The chemical problem at this site is to bury nonpolar side chains set among arginines and lysines while also satisfying the backbone hydrogen bonds of an exposed strand edge. The target was an Arm DNA-binding domain-containing protein from Hymenobacter, and the binder was a 118-residue nanobody. All structures and outcomes were computed, and none was measured.

Target sequence: MVTQFVLRTDKKDSVGRCPVHLVVYFDGVRLKCATGEKCKPADWNASRQEFRKSYPLPDDANALLARLTNDALAWWRKLRAEGEAPTVAGLRVALRPASVPEAVVVE

Starting nanobody: EVQLVESGGGLVQPGGSLRLSCTASGMTYNILSMGWYRQAPGNQRELAATITKGGITKYADSVKGRFTISRDKNTVYLQMNSLKPEDTAVYYCHLKQGLDEYFEVEYWGQGTQVTVSS

Predicted starting complex, target first:
Amino acid sequence: MVTQFVLRTDKKDSVGRCPVHLVVYFDGVRLKCATGEKCKPADWNASRQEFRKSYPLPDDANALLARLTNDALAWWRKLRAEGEAPTVAGLRVALRPASVPEAVVVE
Amino acid sequence: EVQLVESGGGLVQPGGSLRLSCTASGMTYNILSMGWYRQAPGNQRELAATITKGGITKYADSVKGRFTISRDKNTVYLQMNSLKPEDTAVYYCHLKQGLDEYFEVEYWGQGTQVTVSS
Repeated sequence: MVTQFVLRTDKKDSVGRCPVHLVVYFDGVRLKCATGEKCKPADWNASRQEFRKSYPLPDDANALLARLTNDALAWWRKLRAEGEAPTVAGLRVALRPASVPEAVVVE
Repeated sequence: EVQLVESGGGLVQPGGSLRLSCTASGMTYNILSMGWYRQAPGNQRELAATITKGGITKYADSVKGRFTISRDKNTVYLQMNSLKPEDTAVYYCHLKQGLDEYFEVEYWGQGTQVTVSS
């Protein structure tokens, strides 16, 4: 399993900010997850895959990126320890527990 | 589990034709597009052709006018005419699904070899 952060310059908003996405590769699958962070290209360090000091609260933002990476790795290590195969649905839950579909909620 | 099953590769002479097919199964999310990528020895994988759920097609410049992509539900086809030695590559079926606002996923098949040689 391989992870990286990419700045989506192809999805620039009206004020020039681009979303940062986590990209996860496993078993011939590429999953893209929105981080909720967006910045101008000048605020992004592509080689270090992190926000520059020019970004607002860069330590907090970079801690978020590290937390997402750690969540993906922890999920993957747990599956290895249990002898289970990784799935897209499992990774989605591991990265965004609150994103469980409303359809499973009883009304 | 998503599975992509490719067929139709092989060895042909220059000027020949091949038809690739790929059937996708096990999808639980919306298909955004299907298509074909190719990779020649020593090169990076590149897009050959893609088709969206709305039927919008896109082709690499090197294959325009010779390749035609089409889709019937979960099966994508690539008709390859007037084949050249430069088209020699492994051709990978590609599927893109949208999960929700935050997540999108892409799958590639195992690939089928196309060899154009005299």

Numbering is sequential along each chain, and residues belong to the binder unless assigned to the target. In the starting model, CDR3 ran along the target strand, with Y102, E104 and E106 forming backbone hydrogen bonds to target A34, K32 and R30, respectively.

## Candidate 1

D100->F replaced a CDR3 aspartate that formed a salt bridge with target R92. The predicted change in binding was a large decrease. No reliable pose was obtained, but an uncharged ring probably could not replace a carboxylate beside the arginine.

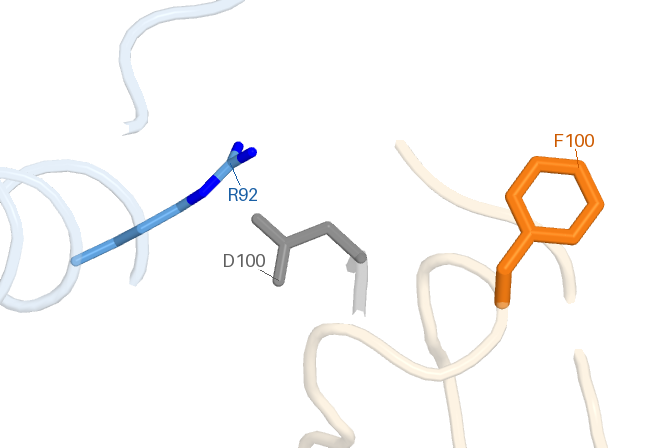
D100->F is laid onto the earlier pose near target R92, with the old side chain gray, the new one orange and the target blue. Throughout, dashed lines are the polar contacts of just the one model drawn; the discussion ignores those that don't recur across predictions.

## Candidate 2

Y102->Q removed a CDR3 ring that rested against target A34 and R96. After this edit, the nanobody was predicted to bind about as before, and Y102 was retained. Glutamine kept the backbone bond to target A34 and hydrogen-bonded to target R96, which also gained a salt bridge with D100. These polar contacts may have offset the lost packing.

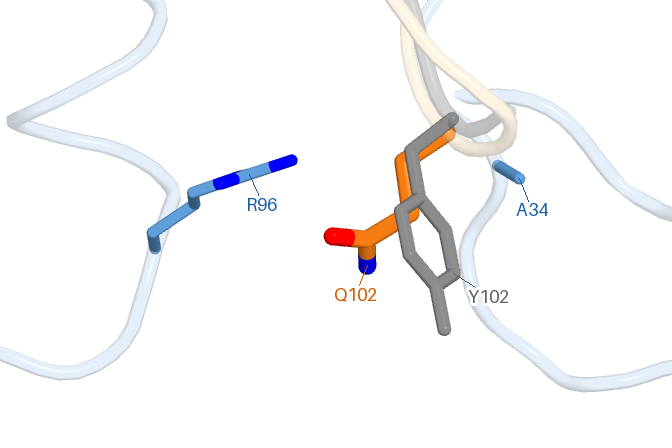
Y102->Q is shown with target A34 and R96.

## Candidate 3

L99->F + D100->E enlarged two CDR3 residues that contacted target V88 and R92, respectively. The best design so far remained the better predicted binder. The pose shifted, placing F99 against target P101 and A103 and leaving E100 without a steady partner. F103 lost target L95, and E104 lost its salt bridge to target K32. The new packing apparently did not repay these losses, although neither edit could be blamed alone.

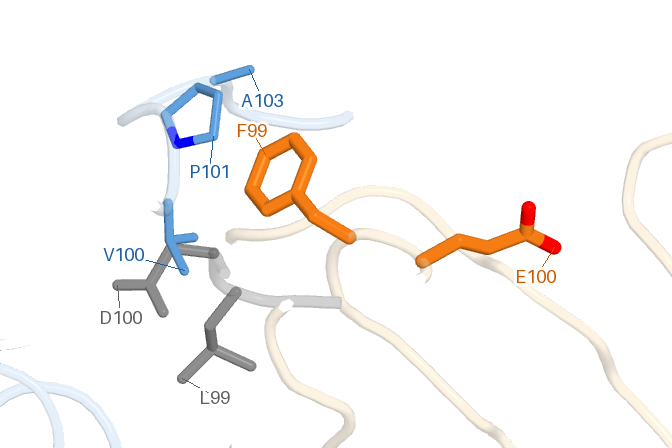
L99->F + D100->E is shown with target V100, P101 and A103, with the old binder laid onto the new pose.

## Candidate 4

F103->S + E106->D shortened two CDR3 side chains. F103 had nestled among target L31, C33, R92, L95 and R96, while E106 formed salt bridges with target R30 and K32. Modelled binding became neither clearly stronger nor weaker, and the pair was not kept. In a shifted pose, S103 touched only target C33, D106 bridged only to target R30, and K96 approached that same arginine. New packing of L99 against target R92, or the aspartate itself, may have compensated for the missing ring.

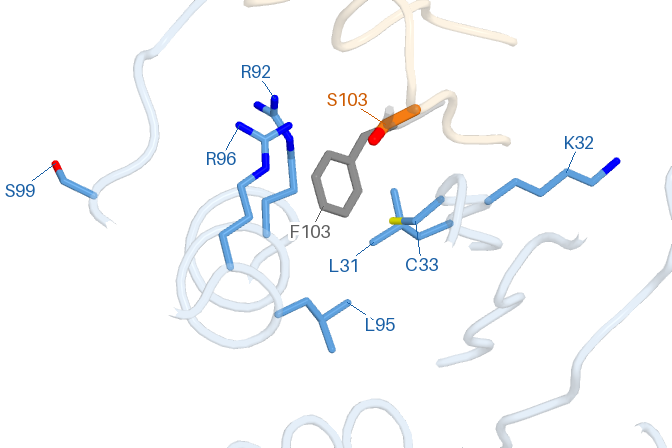
F103->S is shown with target L31, C33, R92, L95 and R96.

## Candidate 5

Y102->Q + E106->N replaced the ring lying against target A34 and R96 and the carboxylate paired with target R30 and K32. Introducing the pair was predicted to lower binding sharply. The complex could not be placed with confidence. Because Y102->Q alone had been tolerated, the lost negative charge at 106 was the likelier cause.

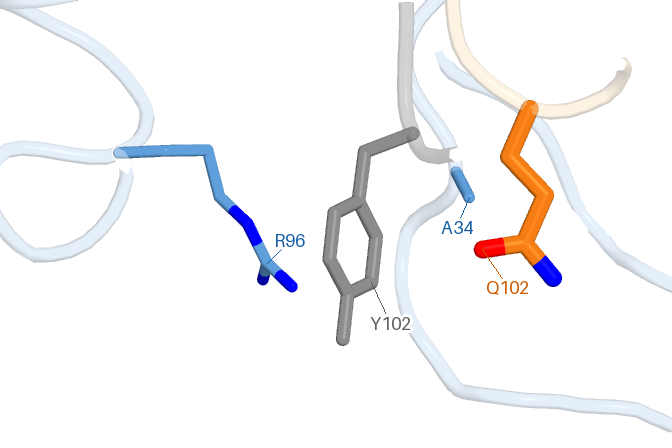
Y102->Q is laid onto the earlier pose beside target A34 and R96.

## Candidate 6

F103->I + Y107->H changed the CDR3 rings that lay against target L31 and L95 and against target V29, respectively. The computed result was a large decrease in binding, with no dependable pose. A branched isoleucine and a smaller, more polar histidine may have fitted these surfaces poorly, but their effects were not separated.

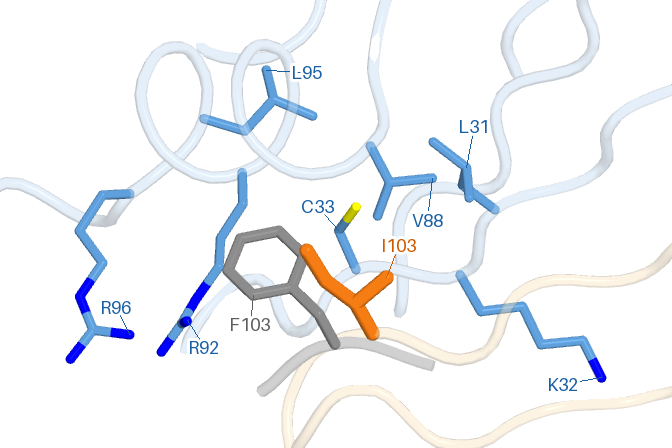
F103->I is shown with target L31, C33, R92, L95 and R96.

## Candidate 7

Y29->G removed a CDR1 side chain that only grazed target V88, A89 and R92. Afterward, the nanobody was expected to bind much as before, and the edit was not adopted. G29 had no steady contact, L99 gained packing against target R92, and Y102 lost packing against target A34. Y29 apparently contributed little in this background.

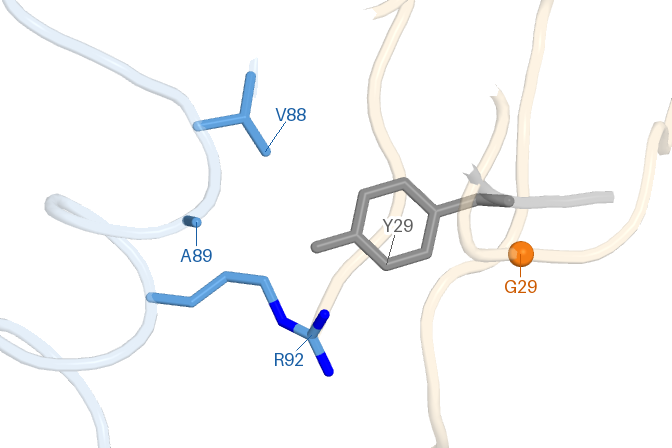
Y29->G is shown with target V88, A89 and R92.

## Candidate 8

G54->D + E106->D added a carboxylate at a CDR2 position without steady contacts and shortened the one that bridged target R30 and K32. The candidate was predicted to outperform the best design so far as a binder, and both edits were carried forward.

D54 found no steady partner, while D106 kept its contacts with target R30 but not the bridge to target K32. Y29 gained a hydrogen bond to target R92, Y102 lost packing against target A34, and K96 came near the like charges of target R30 and K32. Extra negative charge may have suited this basic site, or aspartate may have fitted better at 106, but neither edit was tested alone.

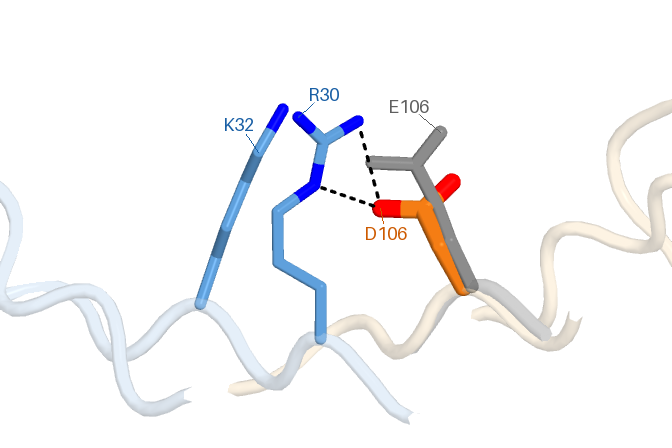
E106->D is shown with target R30 and K32.

## Candidate 9

Y102->F + F103->L removed the hydroxyl from a tyrosine now hydrogen-bonded to target R96 and replaced the ring lodged between the target strand and helix. The expected effect was much weaker binding, and no trustworthy pose emerged. Loss of the hydrogen bond, altered packing at 103 or both could have been responsible.

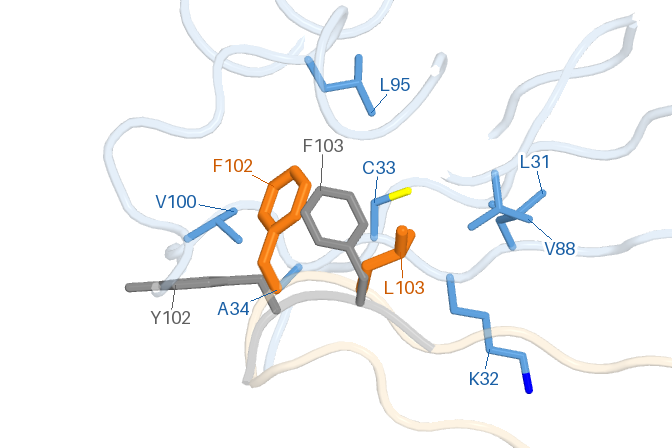
Y102->F + F103->L is shown with target L31, C33, A34, L95 and V100.

## Candidate 10

Y29->G + V105->I removed the tyrosine now hydrogen-bonded to target R92 and enlarged a CDR3 valine seated against target L31 and V88. Introducing both greatly lowered predicted binding and left the pose uncertain. Isoleucine may have crowded a close fit. However, Y29->G had been tolerated only before Y29 gained its hydrogen bond, so either edit could have contributed.

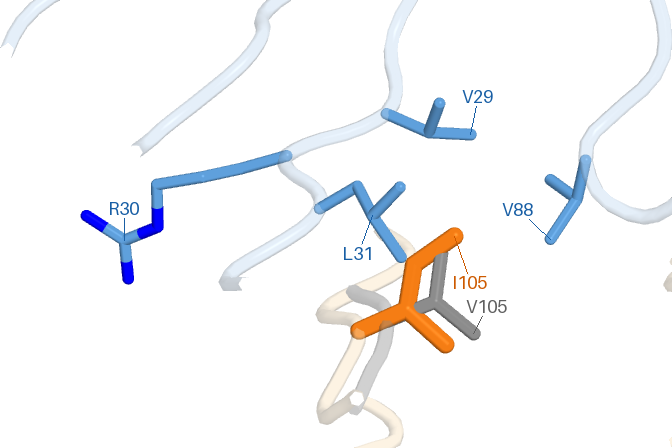
V105->I is shown with target V29, R30, L31 and V88.

## Candidate 11

T28->E placed a carboxylate at a CDR1 position with no steady target contact. The predicted change in binding was negligible, and T28 stayed. Glutamate also found no partner, suggesting that negative charge did not help at every position.

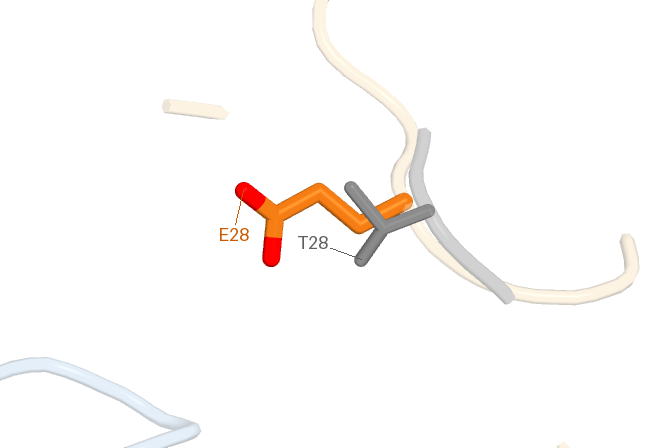
T28->E is shown, with no target residue close enough to draw.

## Candidate 12

Q97->L made a noncontacting CDR3 residue nonpolar. After the edit, modelled binding was about the same, and Q97 was retained. L97 did not engage the target, and new packing between L99 and target R92 apparently added little.

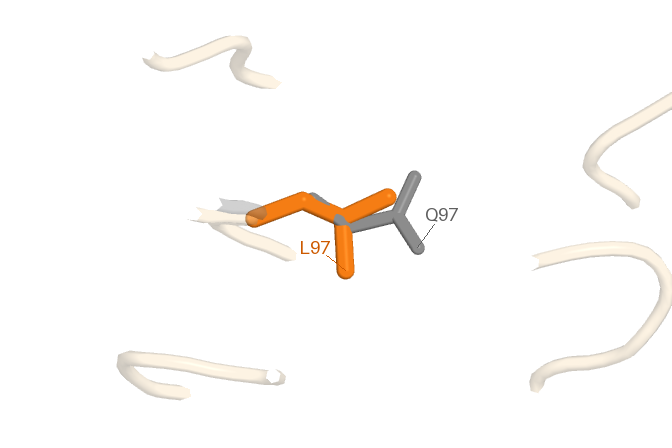
Q97->L is shown without any nearby target residue.

## Candidate 13

G98->R put a long, cationic side chain on a CDR3 glycine that had no steady target contact. This candidate surpassed the best design so far in predicted binding, and R98 was carried forward. The arginine made no steady contact itself, but framework E1 now lay against target T87 and V88 and hydrogen-bonded to the latter's backbone. Replacing a flexible glycine may have restrained the loop and adjusted how the nanobody sat.

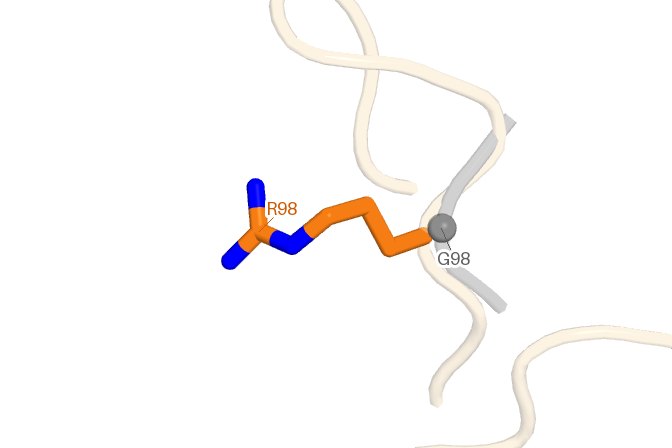
G98->R is shown, with no target residue within drawing range.

## Candidate 14

D100->E added one methylene to the side chain paired with target R92. The predicted effect was far weaker binding. E100 nevertheless kept the salt bridge and also packed against that arginine, so the contacts did not explain the loss. The loop may have required the shorter reach of aspartate.

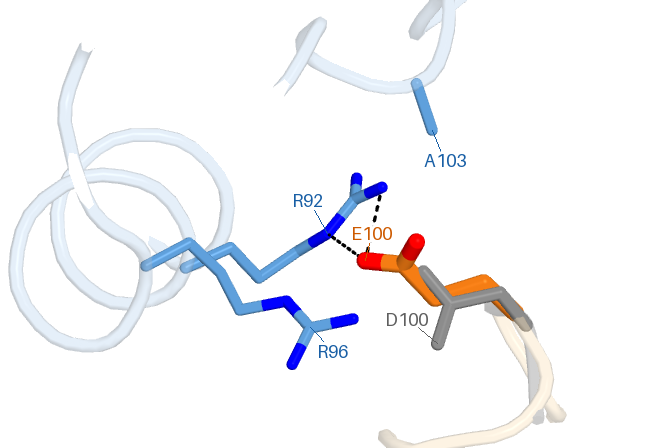
D100->E is shown with target R92, R96 and A103.

## Candidate 15

N30->S + T52->S trimmed noncontacting residues in CDR1 and CDR2. Introducing them left computed binding essentially intact, and neither was kept. Neither serine engaged the target, which probably explained the indifference.

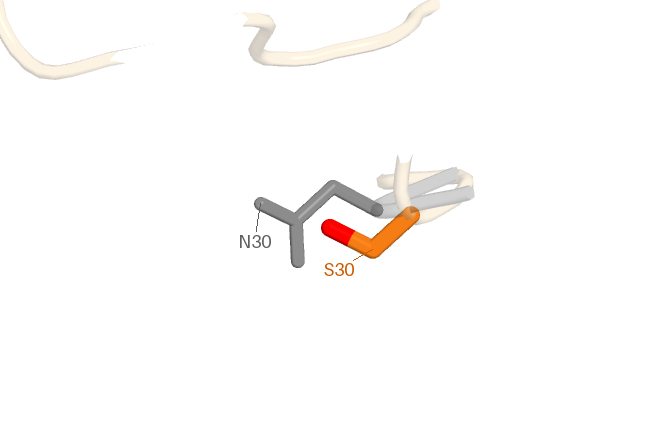
N30->S is shown, with no target residue near enough to include.

## Candidate 16

K96->A + D106->Q neutralized a CDR3 lysine near target R30 and K32 and the aspartate paired with target R30. The predicted change was a decrease in binding. A96 had no steady contact, Q106 kept only its backbone bond, and E104 lost its salt bridge to target K32. Any relief of repulsion was probably outweighed by the lost ion pairs.

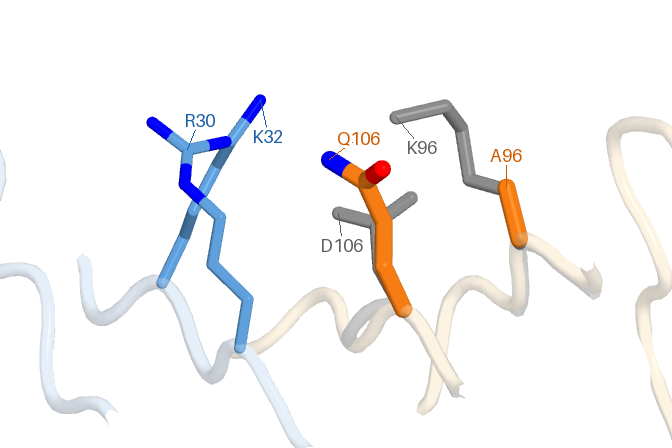
K96->A + D106->Q is shown with target R30 and K32.

## Candidate 17

D100->Q exchanged the carboxylate facing target R92 for a longer, neutral amide. After this edit, the nanobody was predicted to bind much more loosely. Q100 merely brushed target R92 and R96. Together with the phenylalanine and glutamate variants, this suggested that the position needed a short acidic side chain.

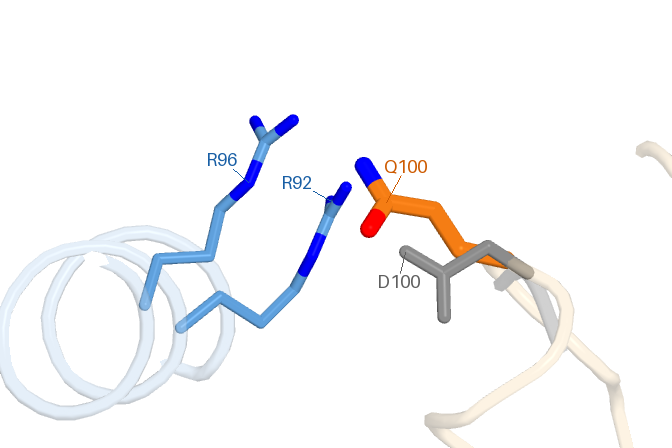
D100->Q is shown with target R92 and R96.

## Candidate 18

L32->I moved the branch point of a CDR1 side chain with no steady target contact. The candidate roughly matched the best design so far in predicted binding and was not adopted. I32 likewise stayed out of the interface, where a conservative exchange presumably mattered little.

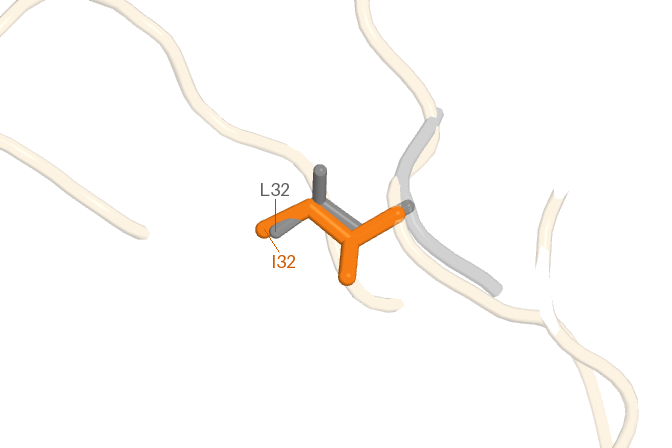
L32->I is shown without any neighboring target residue.

## Candidate 19

T28->E + T52->S combined CDR1 and CDR2 edits at two threonines that lacked steady contacts. Binding was expected to become neither stronger nor weaker, and both threonines were retained. Neither new residue engaged the target, consistent with their earlier appearances.

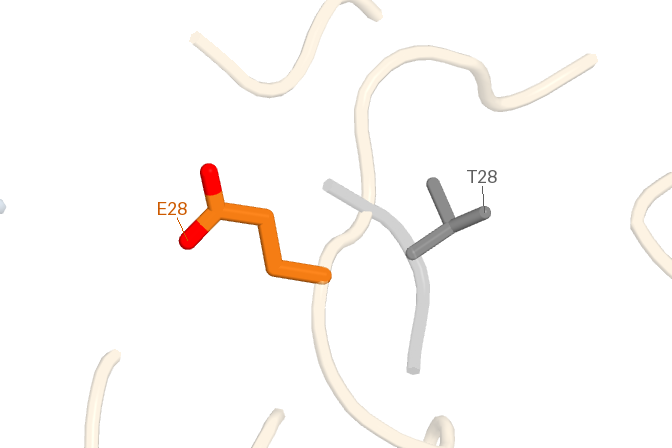
T28->E is shown with the old binder laid onto the new pose and no target residue close enough to draw.

## What the predictions favored

The best design overall was candidate 13, carrying G54->D + G98->R + E106->D. Its predicted binding was far better than that of the start, and its interface was modelled with moderate confidence.

Final nanobody: EVQLVESGGGLVQPGGSLRLSCTASGMTYNILSMGWYRQAPGNQRELAATITKDGITKYADSVKGRFTISRDKNTVYLQMNSLKPEDTAVYYCHLKQRLDEYFEVDYWGQGTQVTVSS

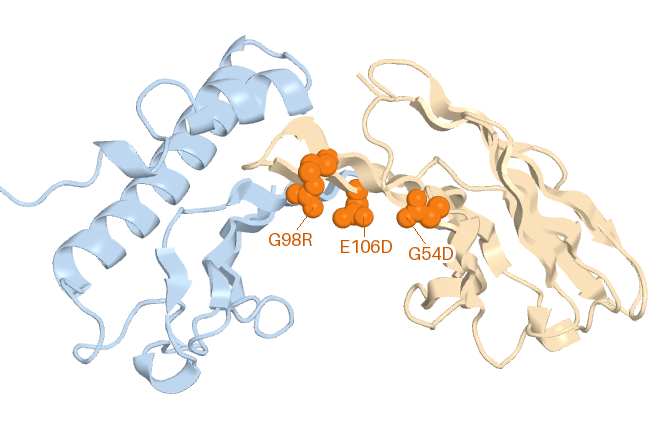
The final complex is shown with the target pale blue, the binder pale orange and the side chains from G54->D + G98->R + E106->D as orange spheres.

The predictions favored an extended CDR3 paired with the target strand, with backbone bonds from Y102, E104, D106 and framework W108 to target A34, K32, R30 and G28. Acidic side chains at 100, 104 and 106 met target R92, K32 and R30. Nonpolar packing came from F103 between strand and helix, V105 against target L31, and Y107 against target V29 and V88. D54 and R98 belonged to improved designs without steadily touching the target, and only R98 was tested alone.

The models favored keeping aspartate at 100, where even glutamate was costly, and avoiding neutral amides at 106, although these appeared only in paired edits. Position 102 tolerated glutamine. F103 and V105 were the safer choices, since pairs containing I103, L103 or I105 fared far worse, but the tolerated pair containing S103 indicated that the ring was not indispensable.